# Fitting a nanobody to a helical face of an arginine transporter

The surface this nanobody covered on the arginine transporter from *Thioclava atlantica* was built from two helical stretches and an adjoining loop. A methionine and a phenylalanine gave it a hydrophobic patch, with serines, threonines, asparagines and charged residues making up much of the rest.

Target sequence, possibly one domain of the protein: MTFKTTLGLCAFAGAMAIASGASAGAIDSACQTSGRANDPGICSCIQQVADMTLSNRDQRRAASLFRDPEKAQDVRMSDRKSDADFWDRYKNFASTAEGFCNQ

Starting nanobody: QVQLQESGGGLVQAGGSLRLSCVASGRDFRITTAVWFRQAPGKERKFVAAIKGGITNYAESVKGRFTISRDNAKNTVHLQMNSLKPEDTAVYYCHSSNSDNNDYYWGKGTQVTVSS

Structure prediction before any mutation:
């Protein structure tokens, strides 16, 4: 079991959470549009984690993976060093979000 | 050049305590956000604790036993680990990042071993 990130972030079930007043970062926006909003505030919490673990550039890339889980698998399986480095940072973000927000 | 250095690891009996430190070198870098991760042999790196500003949070498995704190004057982040269990055995890594650019900083890790 290597990648909570692919399903853990994308597979949060539920209705949309309306994160009122959040500075709508890329992660928050992608989280809300993915249909994860059953738990109010989860998308805002995940955005806070992104702000702790990812640069703004990496947040935009990670948001695209929320929208397209098959792309996440492509990045995970890529032989390119830049993809492997990004995937490591993405895993740290996802592990932190799982530990920080699923309480 | 910014480097993070962890210290304070070691061998301790179950129920004991350790205090980890993470110091940033480099005059122009201040730790404002820090995350501790740990990695047990053969396992993925897992979140332990985070601090951003005055806000802290913890993995459920360590809540109530571990305390993360920041010493702004010394540009140092600490992880106080109490009531240690064998399951806490891992290499502990300090991490900090700057969301405004693509700069990510890791320490080399410090081993914590908790014996029964």
């Amino acid at each position: 079991m290597t990648f909570k990130t692919t399903l853990g972030l994308c597979a949060f079930a539920g209705a949309m959470a309306i994160a009122s007043g959040a500075s709508a970062g890329a992660i928050d926006s992608a989280c809300q549009t993915s249909g994860r909003a059953n738990d109010p505030g989860i998308c805002s919490c995940i955005q806070q984690v992104a702000d702790m673990t990812l640069s703004n550039r990496d947040q935009r890339r990670a948001a695209s993976l929320f929208r397209d889980p098959e792309k996440a698998q492509d990045v995970r399986m890529s032989d390119r060093k830049s993809d492997a480095d990004f995937w490591d940072r993405y895993k740290n973000f996802a592990s932190t979000a799982e530990g920080f927000c699923n309480q | 050049q910014v480097q993070l250095q962890e210290s304070g690891g070691g061998l301790v009996q179950a129920g004991g305590s350790l205090r980890l430190s993470c110091v940033a070198s480099g005059r122009d870098f201040r730790i404002t956000t820090a995350v501790w991760f740990r990695q047990a042999p053969g396992k993925e790196r897992k979140f332990v604790a985070a601090i951003k500003g005055g806000i802290t949070n913890y993995a459920e498995s360590v809540k109530g036993r571990f305390t993360i704190s920041r010493d702004n004057a010394k540009n140092t982040v600490h992880l106080q680990m109490n009531s240690l269990k064998p399951e806490d055995t891992a290499v502990y890594y300090c991490h900090s990042s700057n969301s405004d650019n693509n700069d990510y900083y890791w320490g080399k890790g410090t081993q914590v071993t908790v014996s029964s």

Numbering runs sequentially along each chain, without an antibody scheme. The structures were computed rather than measured, so every effect on binding is a prediction. Each variant was made from, and compared with, the working design, meaning the best one up to that point.

## 1. Lys52→Leu

Lys52→Leu, in CDR2, weakened the modelled interaction. The lysine had rested against target Met52, and leucine kept that contact while also reaching target Phe100. In the framework, however, binder Arg45 lost its salt bridge to target Asp88, and both it and binder Phe37 let go of target Asn92. Those losses may have outweighed the local gain.

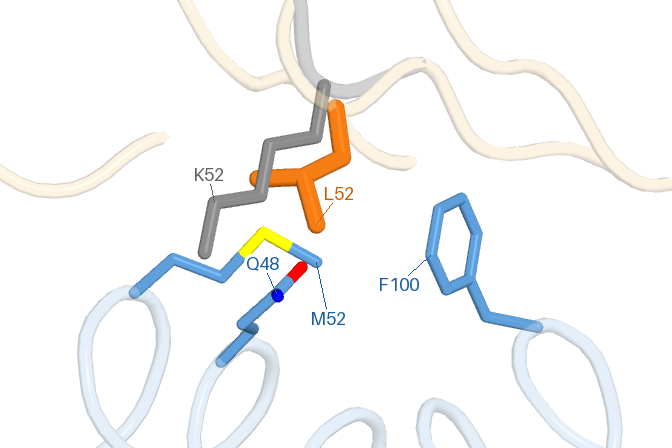
Lys52→Leu near target Met52 and Phe100, with the old binder overlaid on the new pose, the old side chain gray, the new one orange and target residues blue. Throughout, dashed lines are the polar contacts of just the one model drawn; the text counts only contacts that most of the models share.

## 2. Lys52→Asn, Tyr58→Phe, Asn101→Gly, Tyr104→Arg

With Lys52→Asn and Tyr58→Phe in CDR2, plus Asn101→Gly and Tyr104→Arg in CDR3, the modelled interaction became far weaker. No reliable pose emerged. Binder Tyr104 had lain against target Leu54 and Arg89 and hydrogen-bonded to target Ser55 and Asp58. An arginine there would put two positive charges close together, a plausible problem, though the four mutations could not be separated.

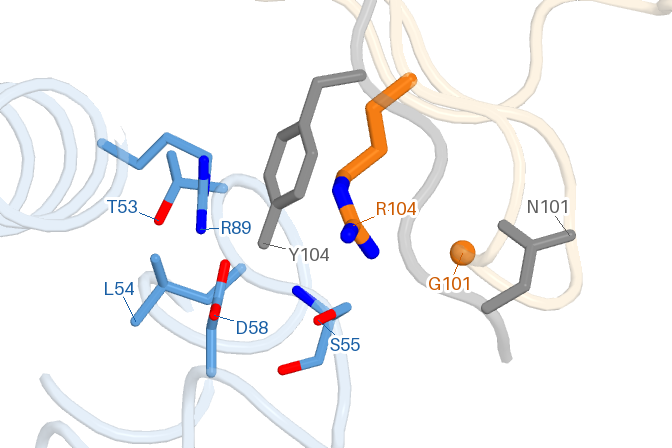
Tyr104→Arg and Asn101→Gly, laid onto the earlier pose, with target Leu54, Ser55, Asp58 and Arg89.

## 3. Ile55→Ser, Ser99→Lys

Pairing Ile55→Ser in CDR2 with Ser99→Lys in CDR3 strengthened the modelled interaction, and both entered the working design. Binder position 55 made no lasting contact before or after. Binder Lys99 kept the backbone hydrogen bonds to target Asn56 and added packing against target Asp51, while binder Asp100 gained a hydrogen bond to that same asparagine. A lysine beside an aspartate makes electrostatic sense, but neither mutation was tested alone.

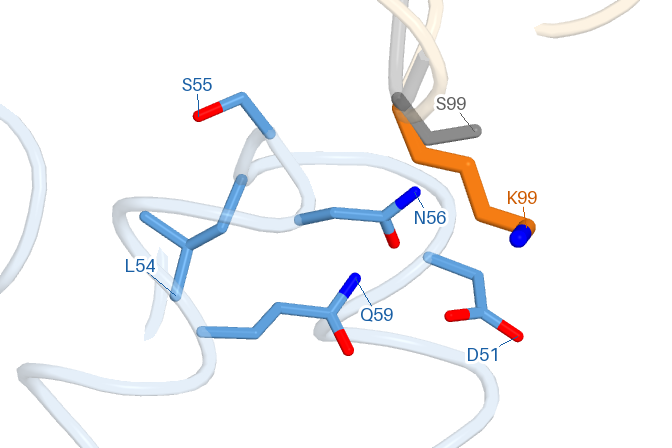
Ser99→Lys with target Asp51, Asn56 and their neighbours.

## 4. Lys52→Leu

On the new background, Lys52→Leu gave a weaker modelled interaction. Leucine again touched target Met52 and Phe100, and binder Lys63 gained a hydrogen bond to target Gln103. This time the losses fell in CDR3, where Lys99 and Asp100 each gave up a hydrogen bond to target Asn56. In both backgrounds, extra packing here seemed to come at a cost elsewhere.

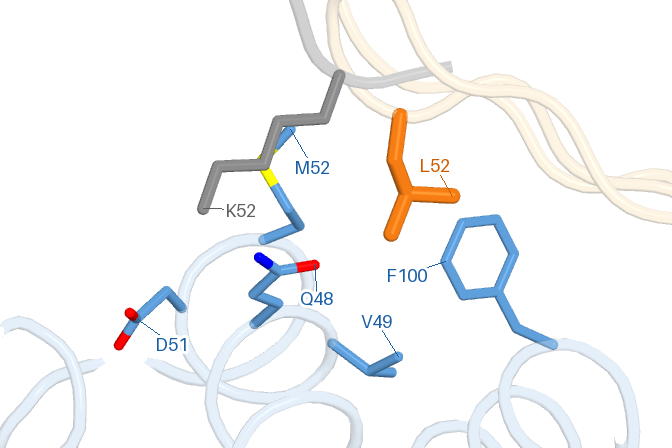
Lys52→Leu with target Val49, Met52 and Phe100.

## 5. Ser97→Lys

The single CDR3 mutation Ser97→Lys left the modelled interaction much weaker. The serine had hydrogen-bonded to the backbone of target Met52, and with lysine the binder could not be placed with confidence. A charged amine probably found too little water or compensation so close to the target's main chain.

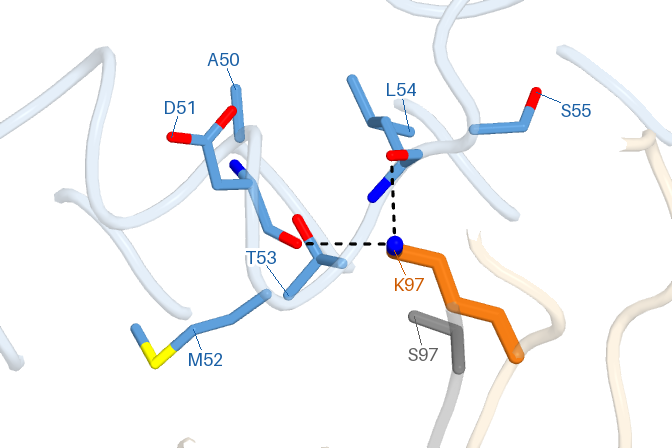
Ser97→Lys beside the target stretch from Ala50 to Ser55.

## 6. Val35→Asn, Tyr58→Asp, Ser97→Asn, Asn102→Phe

Val35→Asn, Tyr58→Asp, Ser97→Asn and Asn102→Phe, spread over all three CDRs, made the modelled interaction weaker. The nanobody adopted a different pose. Its Asn97 bonded to target Asn92 and Thr96 in place of Met52, its Phe102 lay along target residues 52 to 55, and its residue 58 lost a backbone hydrogen bond to target Gln103. The new contacts belonged to a rearranged interface and could not be read as simple gains.

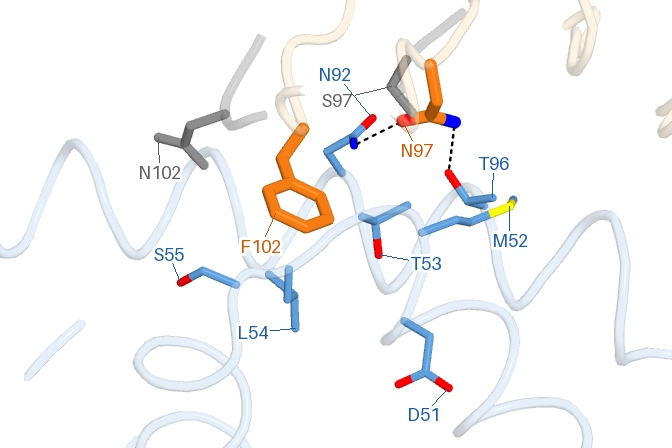
Asn102→Phe and Ser97→Asn with target Met52, Ser55, Asn92 and Thr96, the old binder overlaid on the new pose.

## 7. Asn57→Arg, Tyr104→His

After Asn57→Arg in CDR2 and Tyr104→His in CDR3, the modelled interaction weakened. Arginine preserved the asparagine's contacts with target Phe100. Histidine bonded to the backbone of target Leu54 and Ser55 but no longer reached target Asp58 or Arg89, and binder Lys99 and Asp100 also lost contacts. That pattern suggested the shorter ring as the cause, without proving it.

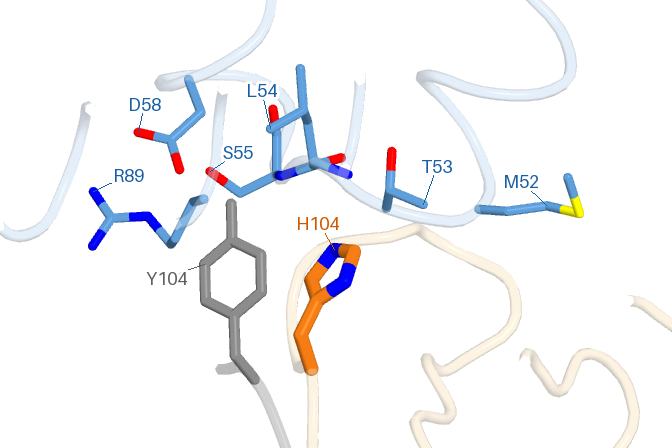
Tyr104→His with target Leu54, Ser55, Asp58 and Arg89.

## 8. Asn57→Leu, Tyr104→Val

Asn57→Leu with Tyr104→Val weakened the modelled interaction sharply, leaving no dependable pose. These aliphatic side chains could not supply the hydrogen bonds that the asparagine had made to the backbone of target Phe100, or the tyrosine to target Ser55 and Asp58. Either loss may have mattered.

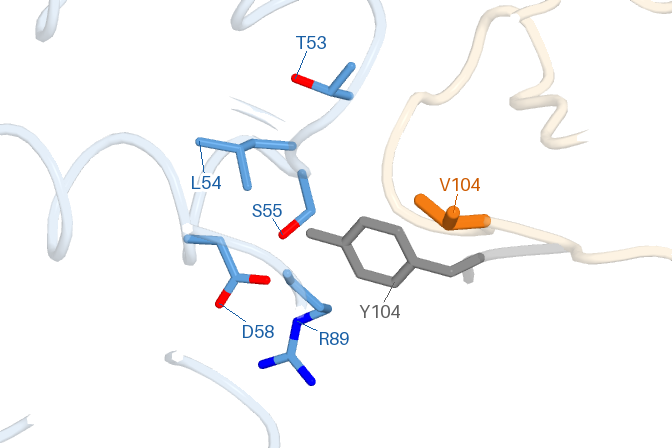
Tyr104→Val, laid onto the earlier pose, with target Ser55, Asp58 and Arg89.

## 9. Ser55→Asp, Tyr58→Gly, His95→Tyr, Lys99→Pro

This variant combined Ser55→Asp and Tyr58→Gly in CDR2 with His95→Tyr and Lys99→Pro in CDR3, and its modelled interaction was weaker. The first three new residues only grazed the target. Proline lay against target Met52, Thr53 and Leu54, but the backbone hydrogen bonds to target Asn56 disappeared, perhaps because proline has no amide hydrogen and constrains the loop. Binder Asp100 and Asn102 lost hydrogen bonds too, although binder Trp106 gained one to target Asp88.

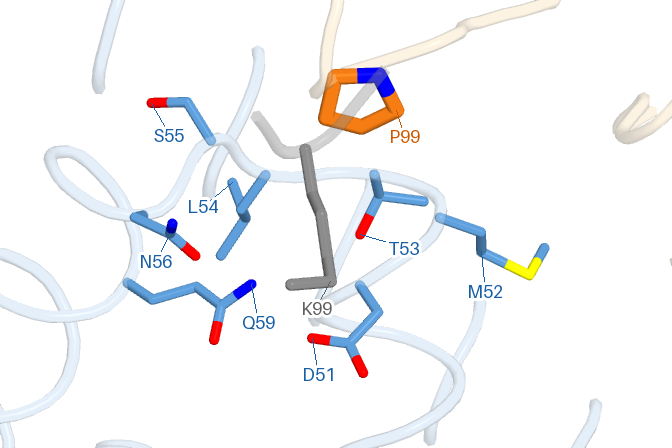
Lys99→Pro beside the target stretch from Asp51 to Asn56.

## 10. Val35→Lys

Val35→Lys, alone in CDR1, produced a far weaker modelled interaction and no trustworthy pose. The valine had only brushed target Thr53 and Thr96. Light contact need not mean spare room, and a long, charged side chain was probably hard to accommodate between the two proteins.

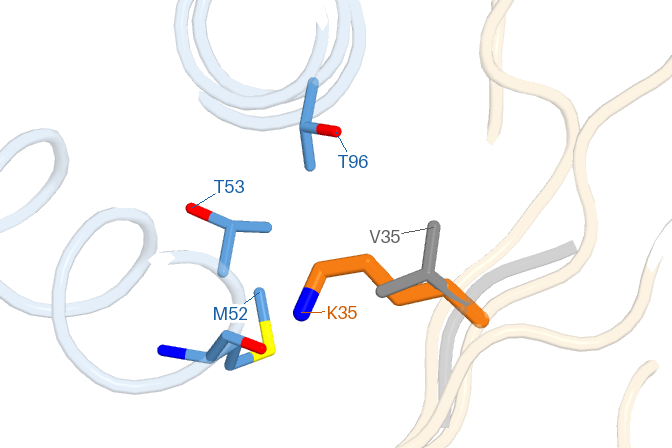
Val35→Lys, laid onto the earlier pose, with target Met52, Thr53 and Thr96.

## 11. Thr33→Trp, Asn57→Val, Asp100→Ser, Asn102→Gln

When Thr33→Trp, Asn57→Val, Asp100→Ser and Asn102→Gln were made together, the modelled interaction became much weaker. The original CDR residues had contacted target Met52, Phe100, Asn56 and Ser55, respectively, so the changes touched much of the site. Tryptophan's bulk or lost hydrogen bonds could have been responsible, but there was no settled pose to check.

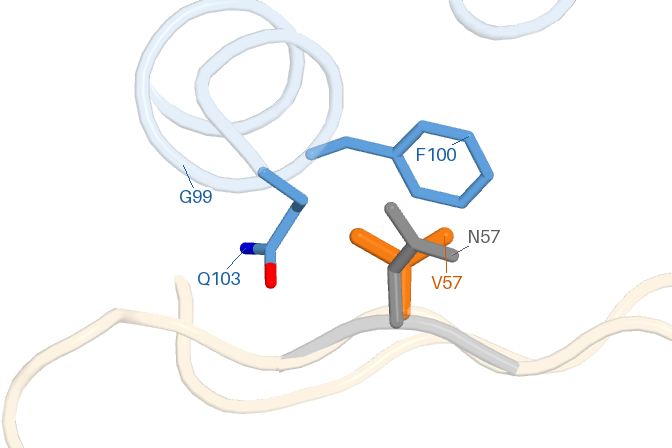
Asn57→Val, laid onto the earlier pose, with target Gly99, Phe100 and Gln103.

## 12. Lys52→Leu, Ser55→Tyr, Asn57→Val, Lys99→Arg

Lys52→Leu, Ser55→Tyr and Asn57→Val in CDR2, joined by Lys99→Arg in CDR3, greatly weakened the modelled interaction. The pose was too uncertain for contacts to explain why. As in variants 8 and 11, binder position 57 had become aliphatic, though always in company with other mutations.

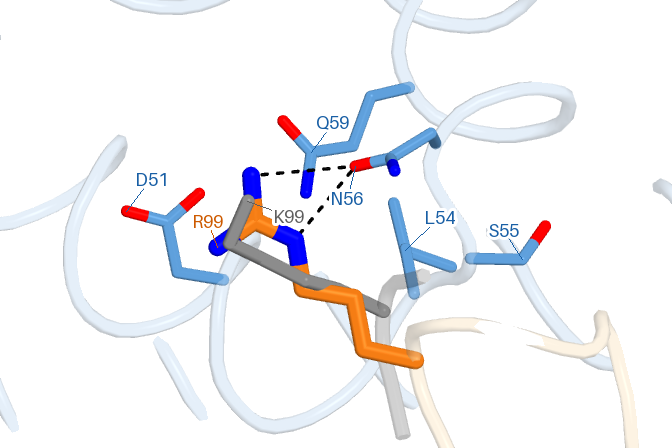
Lys99→Arg with target Asp51, Asn56 and Gln59.

## 13. Thr33→Asn, Lys52→Leu, Asn57→Arg, Asn102→Asp

Thr33→Asn, Lys52→Leu, Asn57→Arg and Asn102→Asp, spanning the three CDRs, gave a stronger modelled interaction, and all four were carried forward. Binder Asn33 and Leu52 both sat against target Met52. Binder Arg57 lay against target Phe100 and Gln103, without the earlier hydrogen bond, and binder Asp102 bonded to the backbone of target Asn56 instead of to target Ser55.

Elsewhere, binder His95 gained contact with target Thr53, and binder Tyr104 with target Asp51 and Met52, while binder Ala50, Lys99 and Asp100 each lost a contact. Leu52 had been unfavorable twice on its own, so either its new neighbours suited it better or the other mutations covered its cost.

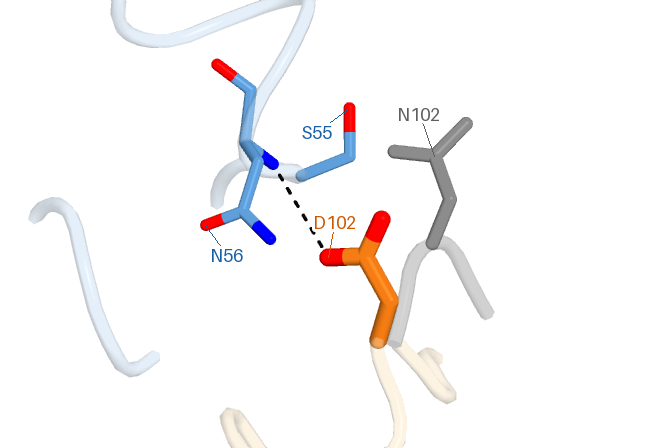
Asn102→Asp with target Ser55 and Asn56, the old binder overlaid on the new pose.

## 14. Arg57→Tyr, Asp102→Tyr

Arg57→Tyr in CDR2 and Asp102→Tyr in CDR3 made the modelled interaction far weaker, with no convincing pose. The arginine had covered target Phe100 and Gln103, and the aspartate target Ser55 and Asn56. A bulky, rigid ring may have fitted poorly at one or both of these edges.

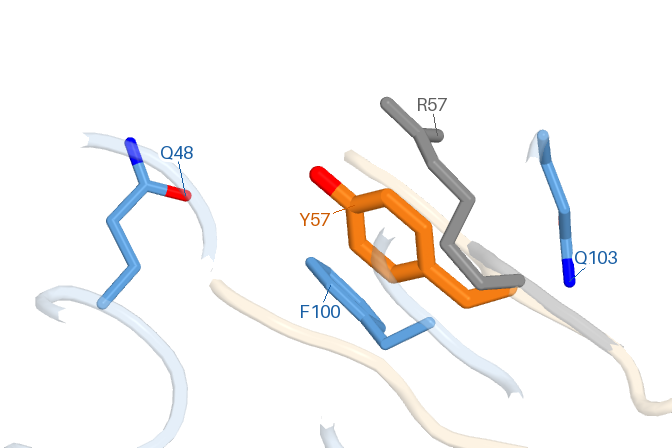
Arg57→Tyr, laid onto the earlier pose, with target Gln48, Phe100 and Gln103.

## 15. Leu52→Thr, Lys99→Pro

With Leu52→Thr in CDR2 and Lys99→Pro in CDR3, the modelled interaction was much weaker. Threonine still touched target Met52, but proline gave up the packing against target Asp51 and the hydrogen bond to target Asn56. The framework's Glu44 and Arg45 also lost their salt bridges to target Lys91 and Asp88, suggesting that the loop changes disturbed how the whole nanobody sat.

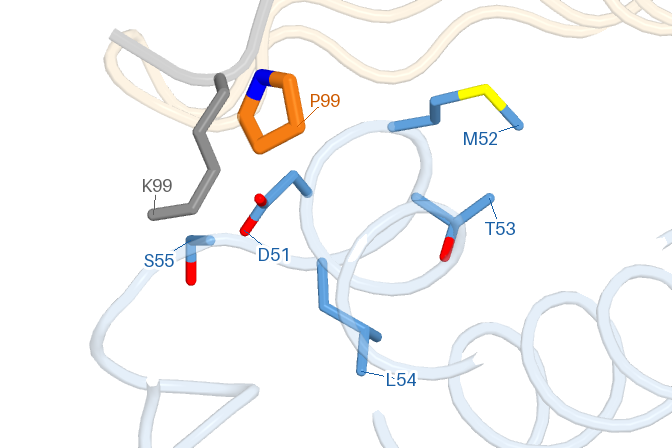
Lys99→Pro beside target residues Asp51 to Ser55, the old binder overlaid on the new pose.

## 16. Ser97→Phe

Ser97→Phe, in CDR3, strengthened the modelled interaction and was kept. The serine's hydrogen bond gave way to a ring lying across target Met52, Thr53, Leu54 and Ser55. Binder Leu52 gained target Val49 and Thr53, and binder Tyr104 bonded to the backbone of target Ser55, although binder His95 and Lys99 lost contacts. Broad packing apparently repaid the lost bonds. This also suggested that lysine's trouble here had been charge more than size, though the backgrounds differed.

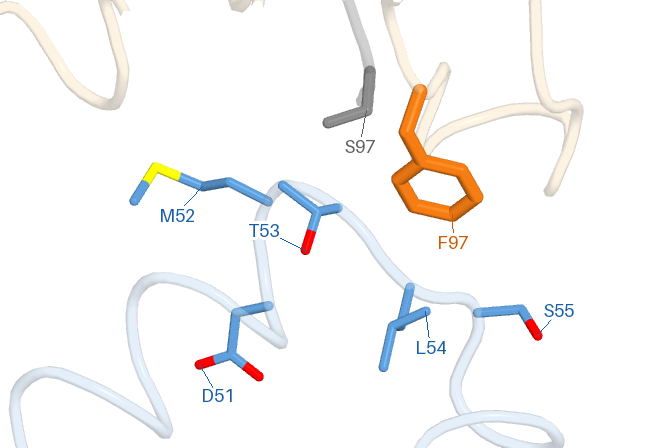
Ser97→Phe beside target residues Asp51 to Ser55.

## The resulting design

Variant 16 was the best overall, with a modelled interaction far stronger than the starting nanobody's. It carried Thr33→Asn, Lys52→Leu, Ile55→Ser, Asn57→Arg, Ser97→Phe, Ser99→Lys and Asn102→Asp.

Final sequence: QVQLQESGGGLVQAGGSLRLSCVASGRDFRITNAVWFRQAPGKERKFVAAILGGSTRYAESVKGRFTISRDNAKNTVHLQMNSLKPEDTAVYYCHSFNKDNDDYYWGKGTQVTVSS

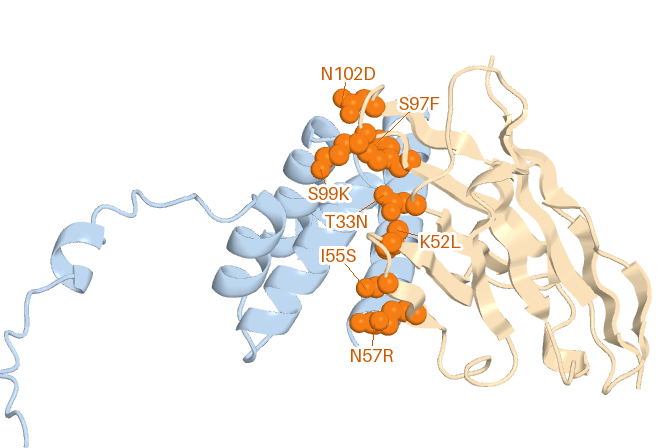
The final complex, with the target pale blue, the binder pale orange and side chains that differ from the start as orange spheres.

## What this target wants from a binder

The predictions favored nonpolar cover around target Met52, especially phenylalanine at binder position 97, the only gain traced to a single mutation. Binder Leu52 spanned target Val49, Met52, Thr53 and Phe100, with binder Asn33, Ala50 and Arg57 helping to cover that patch, but the leucine was accepted only in combination.

Around this centre, the favored designs kept binder Tyr104, long enough to reach target Arg89 and able to hydrogen-bond to target Ser55 and Asp58, along with asparagine or aspartate at binder position 102. The framework held the other helix, with its Phe37, Phe47 and Trp106 against target residues from Asn92 to Gly99, and its Glu44 and Arg45 paired with target Lys91 and Asp88.

The predictions argued most clearly against lysine at binder positions 35 and 97. Proline at binder position 99, an aliphatic residue or tyrosine at 57, and the replacements tried for Tyr104 also looked best avoided, although that evidence came only from combined mutations.